Antibody variants against the transcriptional activator HlyU

The antibody Fv covered a surface of HlyU, from Rhodobacterales, made of a long helix, a neighbouring loop and adjoining strands, where charged side chains lay among small hydrophobic patches. All structures and binding effects described here came from computation, not experiment.

Target sequence: MSWLGKFFGGGKSERGDSAPAEAASVEHKGHRITPTPQAEGKTYRLAARIERDGKVHTLIRADTFTDPQEASQAAIAKARQVIDEQGASLYG

Starting antibody: VH: QVQLVQSGAEVKKPGASVKVSCKGSGYTFSVFTIHWVRQAPGQRLEWIGEIIALISYTKYNQKFKGRVTLTVDISASTAYMELSSLRSEDTAVYYCARLLVTSSGADALDIWGQGTLVTVSS VL: DVVMTQSPLSLPVTPGEPASISCRSSQSFLESFGQNFLNWYLQKPGQSPQLLIYGASNRASGVPDRFSGSGSGTDFTLKISRVEAEDVGVYYCMQGLGTPYTFGQGTKVEIK

The predicted pose of the binder on its target:
């Protein structure tokens, strides 16, 4: 089903928000974090894409939220943590 | 040295409240989620809840919702668990643990506090 | 809630011999984006739990090579290739598939 706006990040879906890459991204220690909460019925699973220098790490966790904005905020917090703990080794 | 140091043992009467502290040192406290887990005598470990320190976001085991409150004081590098309306079944060792967010996708409790015995007896 | 079932619940071992502990989940981990949200902890006598294995098979920092984890779906195994006296304690598996996070009953490993 099509959704209403062409605006990423700021557009509202009828089931909640999903954050587009550029509009919702934050920077942390040279890594770009883009929350990508995954809709699963009535909840959203914590997920993010972490990028630096063309390398990508996909972060997915068991955490679920009823509010997609909370899922995105938590995804950013966990992404910052994994970047702090692992640095460049995050990309394998 | 990375460690979590908890407050000392407590003896409480039924109906009272207890507040256990968990002070982190040797790492940047605000970066980590803190989990709380308890263990009644002879029983398995039981998850109570978690708090994402940076944003003060909490999740609770529904078994304890309404009776448990998790908070943090980032400036003091300290997490707190308050459990109200205590009953004898709440007698347990209460642990705090920090969450290591791994690249493999399975987050894990890598550092645990020493535990706080809470005894509830009339 | 996801129920985690360990066997055996009591495991007396002879030093130098292998040991194996089973953990079964009431829900499959296969639909969790191909990831196993399963961790193993050891609680030595009088101590706090300590992390041994995360993600079913990854050893935590400082954990000896004699510990290994395997499995997927609903069935997971922790193996100790050669049990040492310092390995005594209660071993717990923990699911991270969904809240509330839950532990198995524990497997008490003792030197016989």
């Amino acid at each position: 089903m099509s959704w209403l706006g062409k605006f990423f990040g700021g557009g509202k879906s009828e089931r909640g928000d999903s954050a587009p890459a550029e509009a919702a991204s934050v920077e942390h220690k040279g890594h770009r974090i883009t929350p990508t909460p995954q809709a699963e019925g009535k909840t959203y699973r914590l997920a993010a894409r972490i990028e630096r220098d063309g390398k990508v790490h996909t972060l997915i966790r068991a955490d679920t939220f009823t509010d997609p904005q909370e899922a995105s905020q938590a995804a950013i917090a966990k992404a910052r943590q994994v970047i702090d703990e692992q640095g460049a080794s995050l990309y394998g | 040295q990375v460690q979590l140091v908890q407050s000392g043992a407590e003896v409480k009467k039924p109906g009272a409240s207890v507040k256990v502290s968990c002070k982190g040192s040797g790492y940047t406290f605000s970066v980590f989620t803190i989990h709380w887990v308890r263990q009644a005598p002879g029983q398995r470990l039981e998850w109570i809840g978690e708090i994402i320190a940076l944003i003060s976001y909490t999740k609770y085991n529904q078994k304890f919702k309404g009776r448990v409150t998790l908070t943090v004081d980032i400036s003091a590098s300290t997490a707190y668990m308050e459990l109200s309306s205590l009953r004898s079944e709440d007698t347990a060792v209460y642990y705090c643990a920090r969450l290591l967010v791994t690249s493999s996708g399975a987050d894990a409790l890598d550092i645990w506090g020493q535990g706080t015995l809470v005894t509830v007896s009339s | 809630d996801v129920v985690m079932t360990q066997s055996p619940l009591s495991l007396p071992v002879t030093p130098g011999e292998p040991a194996s502990i089973s953990c079964r989940s009431s829900q499959s981990f296969l639909e969790s984006f191909g990831q196993n949200f399963l961790n193993w902890y050891l609680q030595k006598p009088g101590q706090s739990p300590q992390l041994l294995i995360y993600g079913a098979s990854n050893r935590a920092s400082g954990v000896p090579d004699r510990f290994s984890g395997s499995g997927s779906g609903t069935d997971f195994t922790l193996k100790i290739s050669r049990v040492e006296a310092e390995d005594v304690g209660v071993y717990y598996c923990m699911q991270g598939l969904g809240t509330p996070y839950t532990f198995g009953q524990g497997t008490k490993v003792e030197i016989k």

Numbering is sequential along each chain, and residues without a heavy-chain or light-chain label belong to the target. Each step was compared with the parent sequence, the best design up to that point.

The first step made light-chain Leu97→Thr and Gly98→Glu in CDR-L3. Both original residues grazed Ala62, and the leucine also brushed Arg45. Predicted binding was essentially unchanged, and the parent sequence stayed. The threonine still grazed Ala62 and the glutamate found no steady partner, suggesting that these positions contributed little.

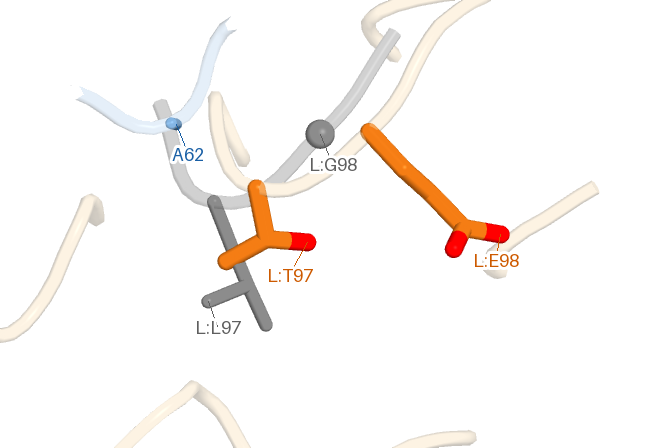
Light-chain Leu97→Thr and Gly98→Glu near Ala62, with old side chains gray, new ones orange and target residues blue. Each close-up shows one of several predicted models, with close polar atoms joined by dashes; only those that persist from model to model count as bonds in the text.

Heavy-chain Thr33→Pro and Asp107→Ser replaced a threonine that skimmed Gln81 and a CDR-H3 aspartate that formed salt bridges with Arg61 and Lys78. The variant ranked far worse and could not be placed reliably on the target. Lost charge pairing or a backbone strained by proline could have been responsible.

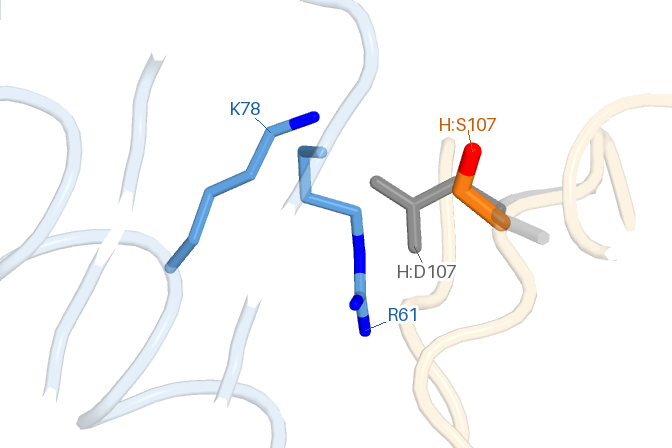
Heavy-chain Asp107→Ser near Arg61 and Lys78, overlaid on the parent pose.

Next came heavy-chain Val31→His and Thr102→Ser. The valine had rested against Gln81, and the threonine's backbone had hydrogen-bonded to Arg61. Predicted affinity was lower. With the binding pose uncertain, the cause remained unclear.

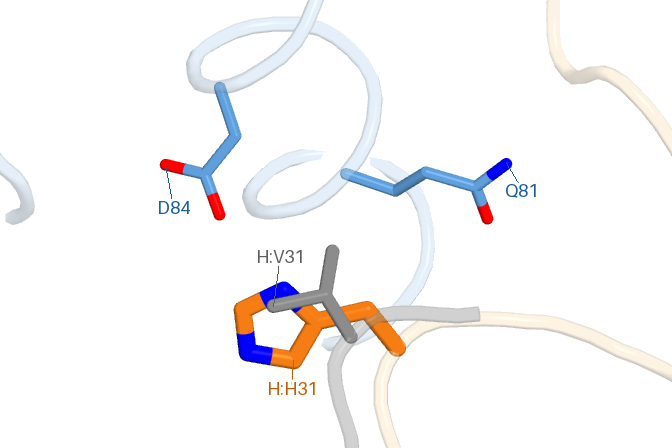
Heavy-chain Val31→His near Gln81 and Asp84.

Heavy-chain Leu54→Val was paired with light-chain Phe33→Tyr. The leucine had just reached Arg80, while the CDR-L1 phenylalanine lay against Arg45 and Ile60. This design ranked better and became the parent sequence. The valine only grazed Ala77, whereas the tyrosine kept the ring's packing and added a hydrogen bond to Glu40, making its hydroxyl a plausible contributor.

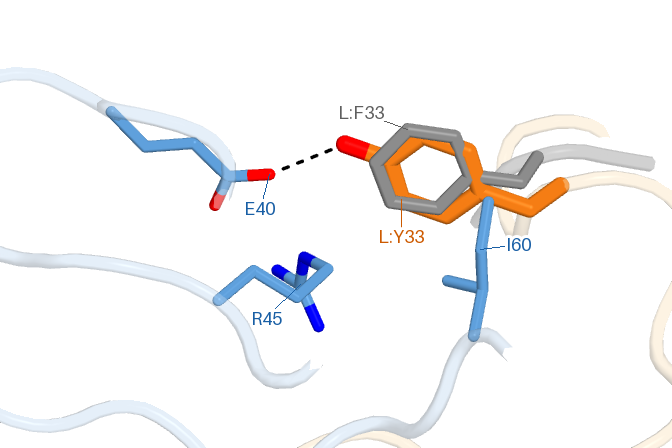
Light-chain Phe33→Tyr near Glu40, Arg45 and Ile60.

Heavy-chain Ile52→Leu and light-chain Tyr33→Gln then altered a CDR-H2 contact with Phe65 and the ring beside Glu40, Arg45 and Ile60. Predicted binding was greatly reduced, and no dependable pose emerged. Glutamine can form hydrogen bonds but lacks the broad aromatic face that probably suited this patch.

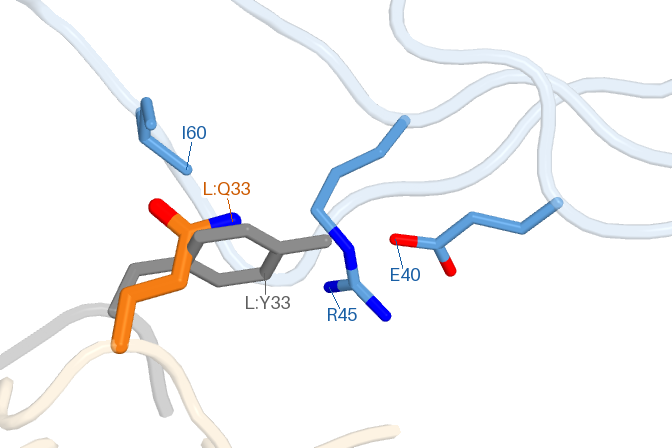
Light-chain Tyr33→Gln near Glu40, Arg45 and Ile60, overlaid on the parent pose.

Heavy-chain Ile52→Met and Ser103→Ile changed residues that touched Phe65 and Gln86, respectively. The result was expected to be a much stronger binder, and both mutations were kept. The methionine settled against Ala74, and the new isoleucine against Gln86, Ser89 and Leu90. Backbone hydrogen bonds also appeared from heavy-chain Val101 to Gln81 and Gln86, and from heavy-chain Gly105 to Arg61. Hydrophobic packing at the helix end may have anchored CDR-H3, though the flexible methionine could also have helped.

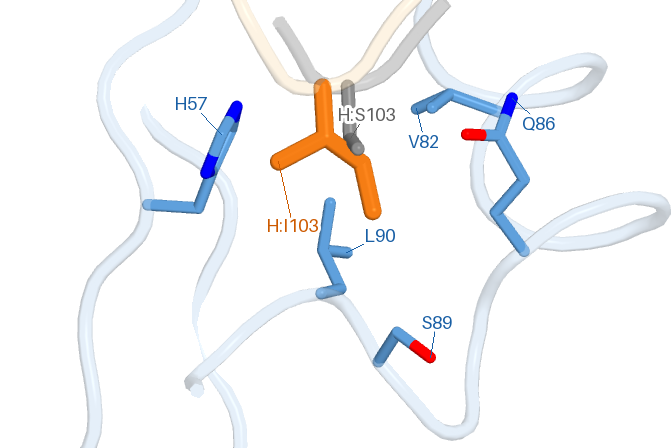
Heavy-chain Ser103→Ile near His57, Val82, Gln86, Ser89 and Leu90.

The next step combined heavy-chain Val101→Thr with light-chain Gly96→Asn. The valine had nestled among Lys78, Gln81 and Val82, and the glycine had skimmed Ala62. The pair ranked far worse. The threonine shifted toward Leu59 and hydrogen-bonded to Arg61, the asparagine pressed on Ala62, and heavy-chain Asp107 lost its salt bridge to Lys78. Either the added polarity or the added bulk may have displaced the loops.

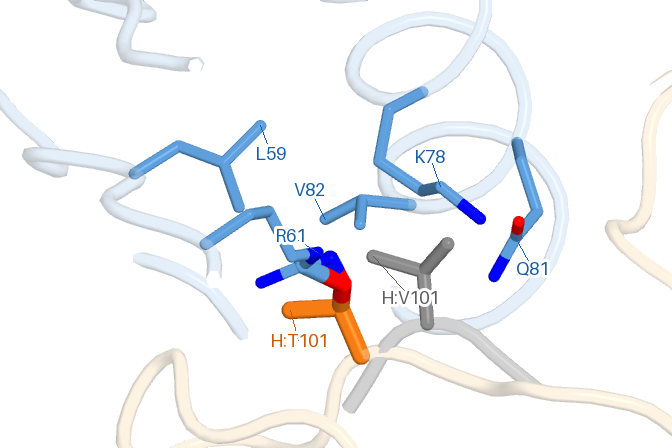
Heavy-chain Val101→Thr near Leu59, Arg61, Lys78, Gln81 and Val82.

Heavy-chain Val31→Arg and light-chain Phe37→Tyr replaced a valine against Gln81 and a ring against Arg61 and Ala62. Predicted binding improved, and both mutations entered the parent sequence. The arginine formed a salt bridge with Asp84 and lay along Arg80 and Gln81, while the tyrosine added a hydrogen bond to the Ala62 backbone. Together these gains apparently outweighed any repulsion from Arg80.

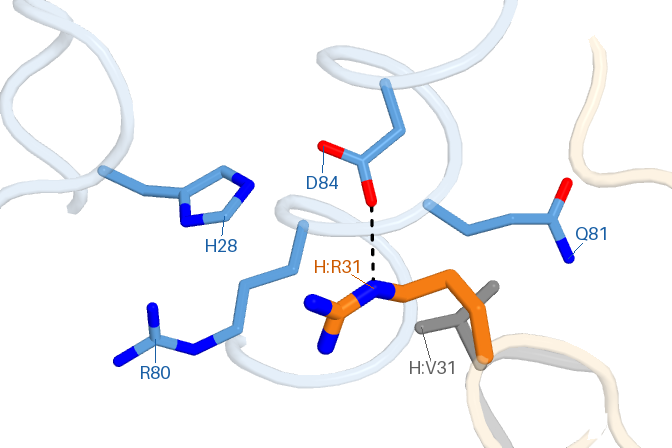
Heavy-chain Val31→Arg near His28, Arg80, Gln81 and Asp84.

Heavy-chain Asp107→Glu lengthened the partner of Arg61 and Lys78, while light-chain Tyr33→Ala removed a side chain that covered Arg45 and Ile60 and by now hydrogen-bonded to Gln38. Predicted affinity was much lower, with no trustworthy pose. Since charge was conserved, the extra length or the missing ring was the likelier cause.

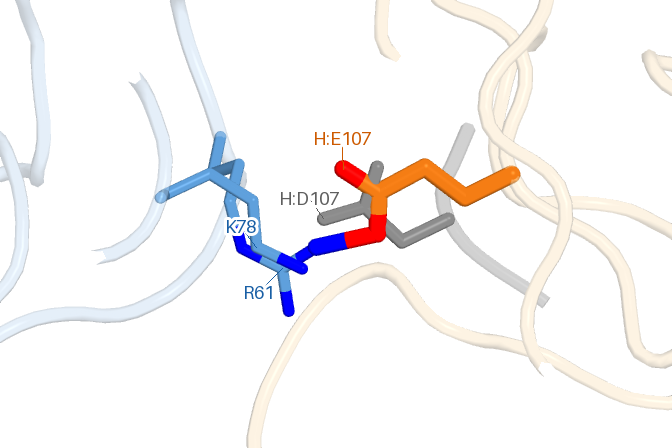
Heavy-chain Asp107→Glu near Arg61 and Lys78.

Heavy-chain Arg31→Tyr and Met52→Leu exchanged the arginine paired with Asp84 and the methionine now lying on Ala74 and Lys78. This variant ranked worse. The tyrosine spread across His28, Arg80, Gln81 and Asp84, and the leucine met Ala74 and Ala77. Salt bridges to Asp84 and Lys78 disappeared, perhaps costing more than a new one between heavy-chain Arg98 and Glu85 returned.

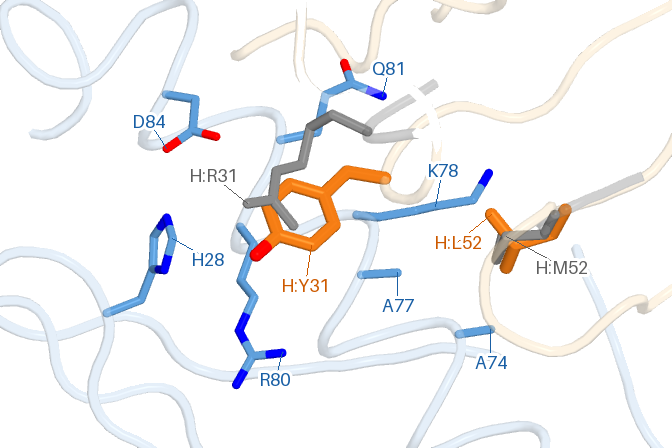
Heavy-chain Arg31→Tyr and Met52→Leu near His28, Ala74, Ala77, Lys78, Arg80, Gln81 and Asp84.

Within CDR-H3, heavy-chain Leu99→Ile and Gly105→Leu changed a leucine whose backbone bonded to Gln81 and a glycine that brushed Ile60 and Arg61. A much weaker binder was predicted. The new leucine contacted Ile60 and Arg61, but the isoleucine lacked the Gln81 bond, and heavy-chain Arg31 and Val101 lost packing on the helix. Altered branching or bulk may have shifted the antibody's seating.

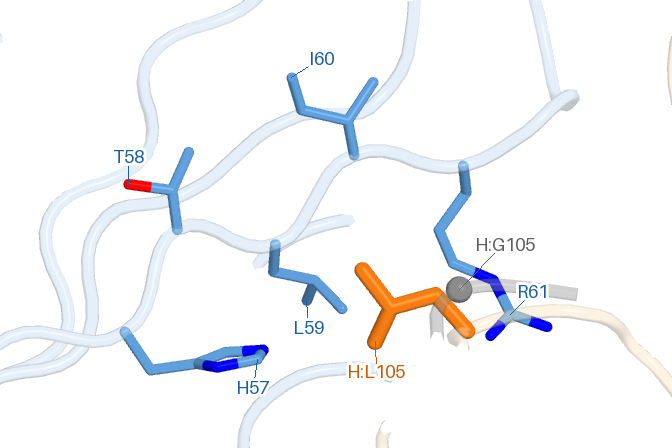
Heavy-chain Gly105→Leu beside the target stretch from His57 to Arg61.

Heavy-chain Val101→Leu enlarged the residue against Lys78, Gln81 and Val82, and heavy-chain Asp107→Ile replaced the acid bridging Arg61 and Lys78. Predicted binding was sharply reduced. The pose was unresolved, but crowding and unpaired positive charges were both plausible causes.

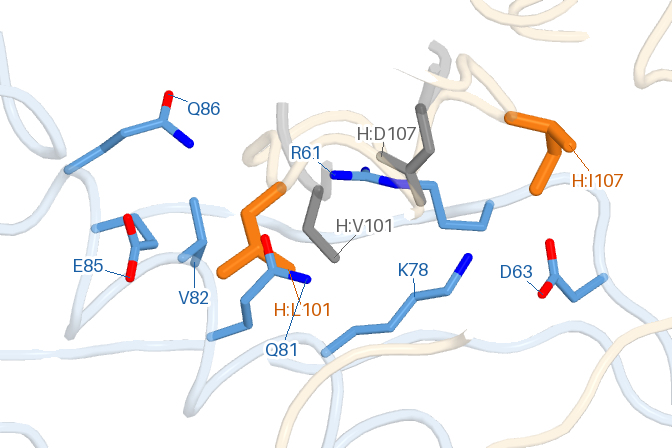
Heavy-chain Val101→Leu and Asp107→Ile near Arg61, Lys78, Gln81 and Val82, overlaid on the parent pose.

Heavy-chain Arg31→Glu and Val101→Phe changed the partner of Asp84 and the valine beside Lys78, Gln81 and Val82. The design ranked far worse. The glutamate sat near Asp84, where like charges probably repelled. The phenylalanine kept the valine's neighbours and reached Arg61, but lacked the backbone bonds to Gln81 and Gln86, possibly because the ring held the loop away.

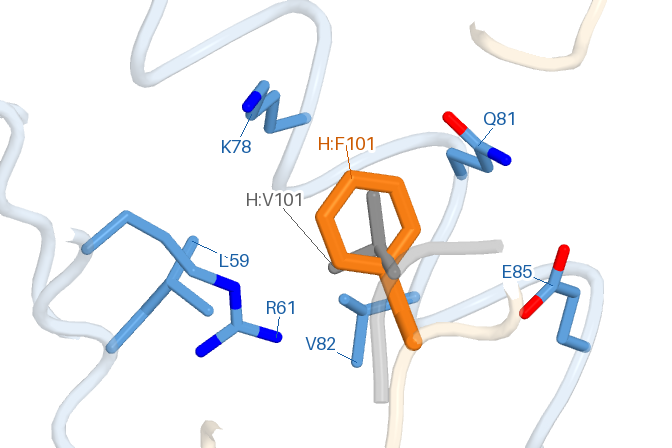
Heavy-chain Val101→Phe near Leu59, Arg61, Lys78, Gln81, Val82 and Glu85.

Heavy-chain Asp107→Lys reversed the charge facing Arg61 and Lys78, and light-chain Tyr37→Trp enlarged the ring on Arg61 and Ala62. Predicted affinity was far lower, and the antibody had no well-defined placement. Lysine would likely repel the basic pair, and tryptophan lacks the tyrosine hydroxyl.

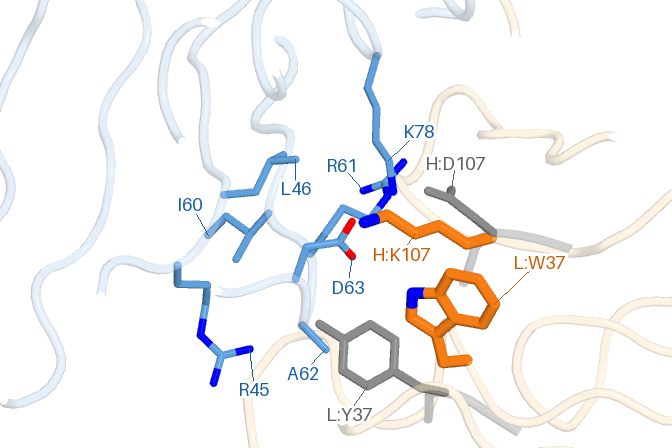
Heavy-chain Asp107→Lys and light-chain Tyr37→Trp near Arg61, Ala62, Asp63 and Lys78, overlaid on the parent pose.

The same contacts with Arg61, Lys78 and Ala62 were involved in heavy-chain Asp107→Gly and light-chain Tyr37→Pro. This combination ranked far worse and gave no reliable pose. Besides removing a charge and an aromatic ring, glycine and proline may have reshaped their loops.

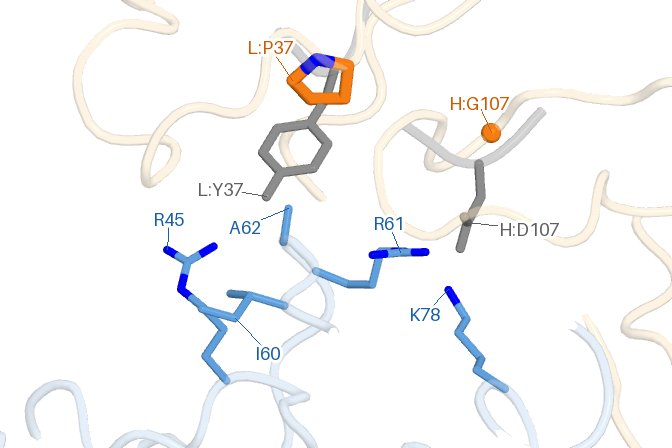
Heavy-chain Asp107→Gly and light-chain Tyr37→Pro near Arg61, Ala62 and Lys78, overlaid on the parent pose.

Heavy-chain Val101→Trp and Thr102→Trp replaced the valine against the helix and the threonine whose backbone bonded to Arg61. The variant was expected to be a far weaker binder. Its pose was uncertain, though two adjacent indole rings probably exceeded the available space.

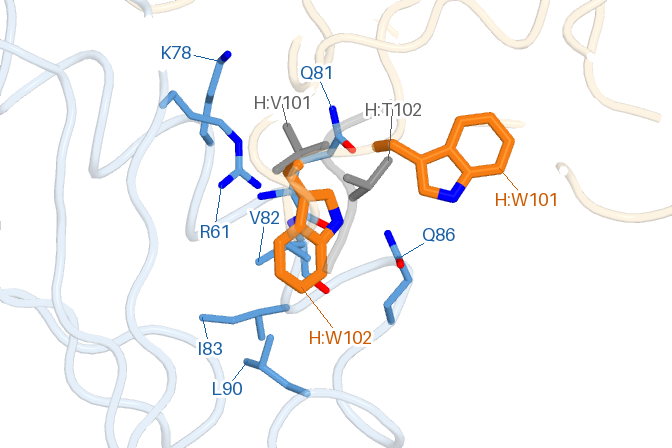
Heavy-chain Val101→Trp and Thr102→Trp near Arg61, Lys78, Gln81, Val82 and Gln86, overlaid on the parent pose.

Heavy-chain Phe32→Thr and Leu100→Gln changed a ring lying over Gln81 and Glu85 and a leucine in marginal contact with Gln81 and Gln86. Predicted binding was strongly reduced. The threonine reached only Gln81, the glutamine grazed Gln81 and Glu85, and heavy-chain Val101 lost its backbone bonds. The hydrophobic originals may have helped hold CDR-H3 in position.

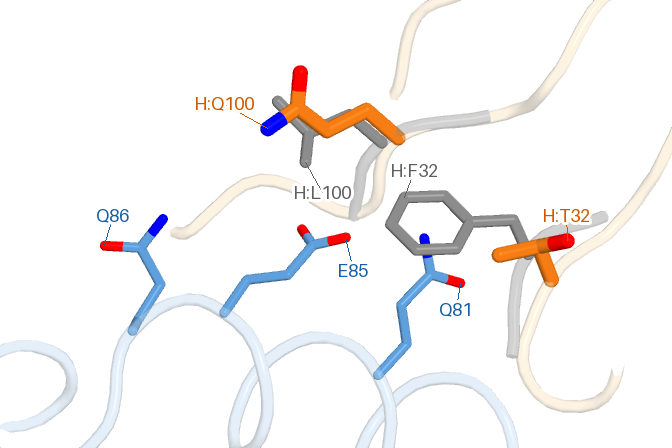
Heavy-chain Phe32→Thr and Leu100→Gln near Gln81, Glu85 and Gln86.

The best design overall carried heavy-chain Val31→Arg, Ile52→Met, Leu54→Val and Ser103→Ile, with light-chain Phe33→Tyr and Phe37→Tyr. It ranked far better than the start, and its interface was confidently predicted.

Final antibody: VH: QVQLVQSGAEVKKPGASVKVSCKGSGYTFSRFTIHWVRQAPGQRLEWIGEIMAVISYTKYNQKFKGRVTLTVDISASTAYMELSSLRSEDTAVYYCARLLVTISGADALDIWGQGTLVTVSS VL: DVVMTQSPLSLPVTPGEPASISCRSSQSFLESYGQNYLNWYLQKPGQSPQLLIYGASNRASGVPDRFSGSGSGTDFTLKISRVEAEDVGVYYCMQGLGTPYTFGQGTKVEIK

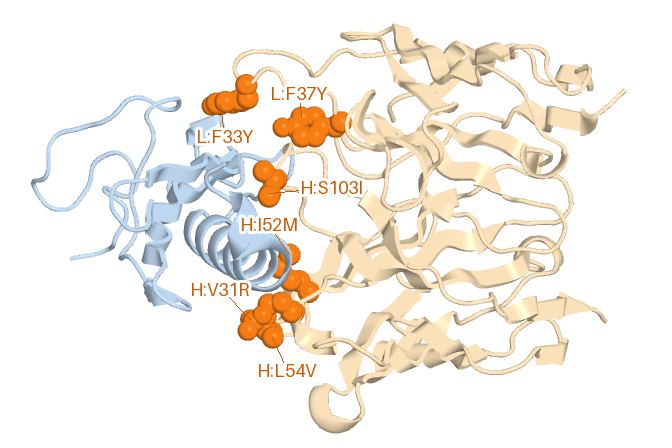
The final complex, with the target pale blue, the antibody pale orange and side chains that differ from the start as orange spheres.

The predictions favored a CDR-H3 fitted closely between the target's helix and loop: compact, hydrophobic heavy-chain Val101 against Val82, heavy-chain Ile103 reaching Leu90, and short, acidic heavy-chain Asp107 pairing with Arg61 and Lys78. Along the helix, they favored positive heavy-chain Arg31 near Asp84, aromatic heavy-chain Phe32 over Gln81 and Glu85, and flexible heavy-chain Met52 on Ala74. On the strands and loop, light-chain Tyr33 and Tyr37 combined ring packing with hydrogen bonds.

The predictions disfavored variants that removed these rings, replaced heavy-chain Asp107, put an acid beside Asp84, made heavy-chain Val101 polar, or enlarged heavy-chain Val101, Thr102 or Gly105. Because mutations always came in pairs, each single-position preference remained an inference.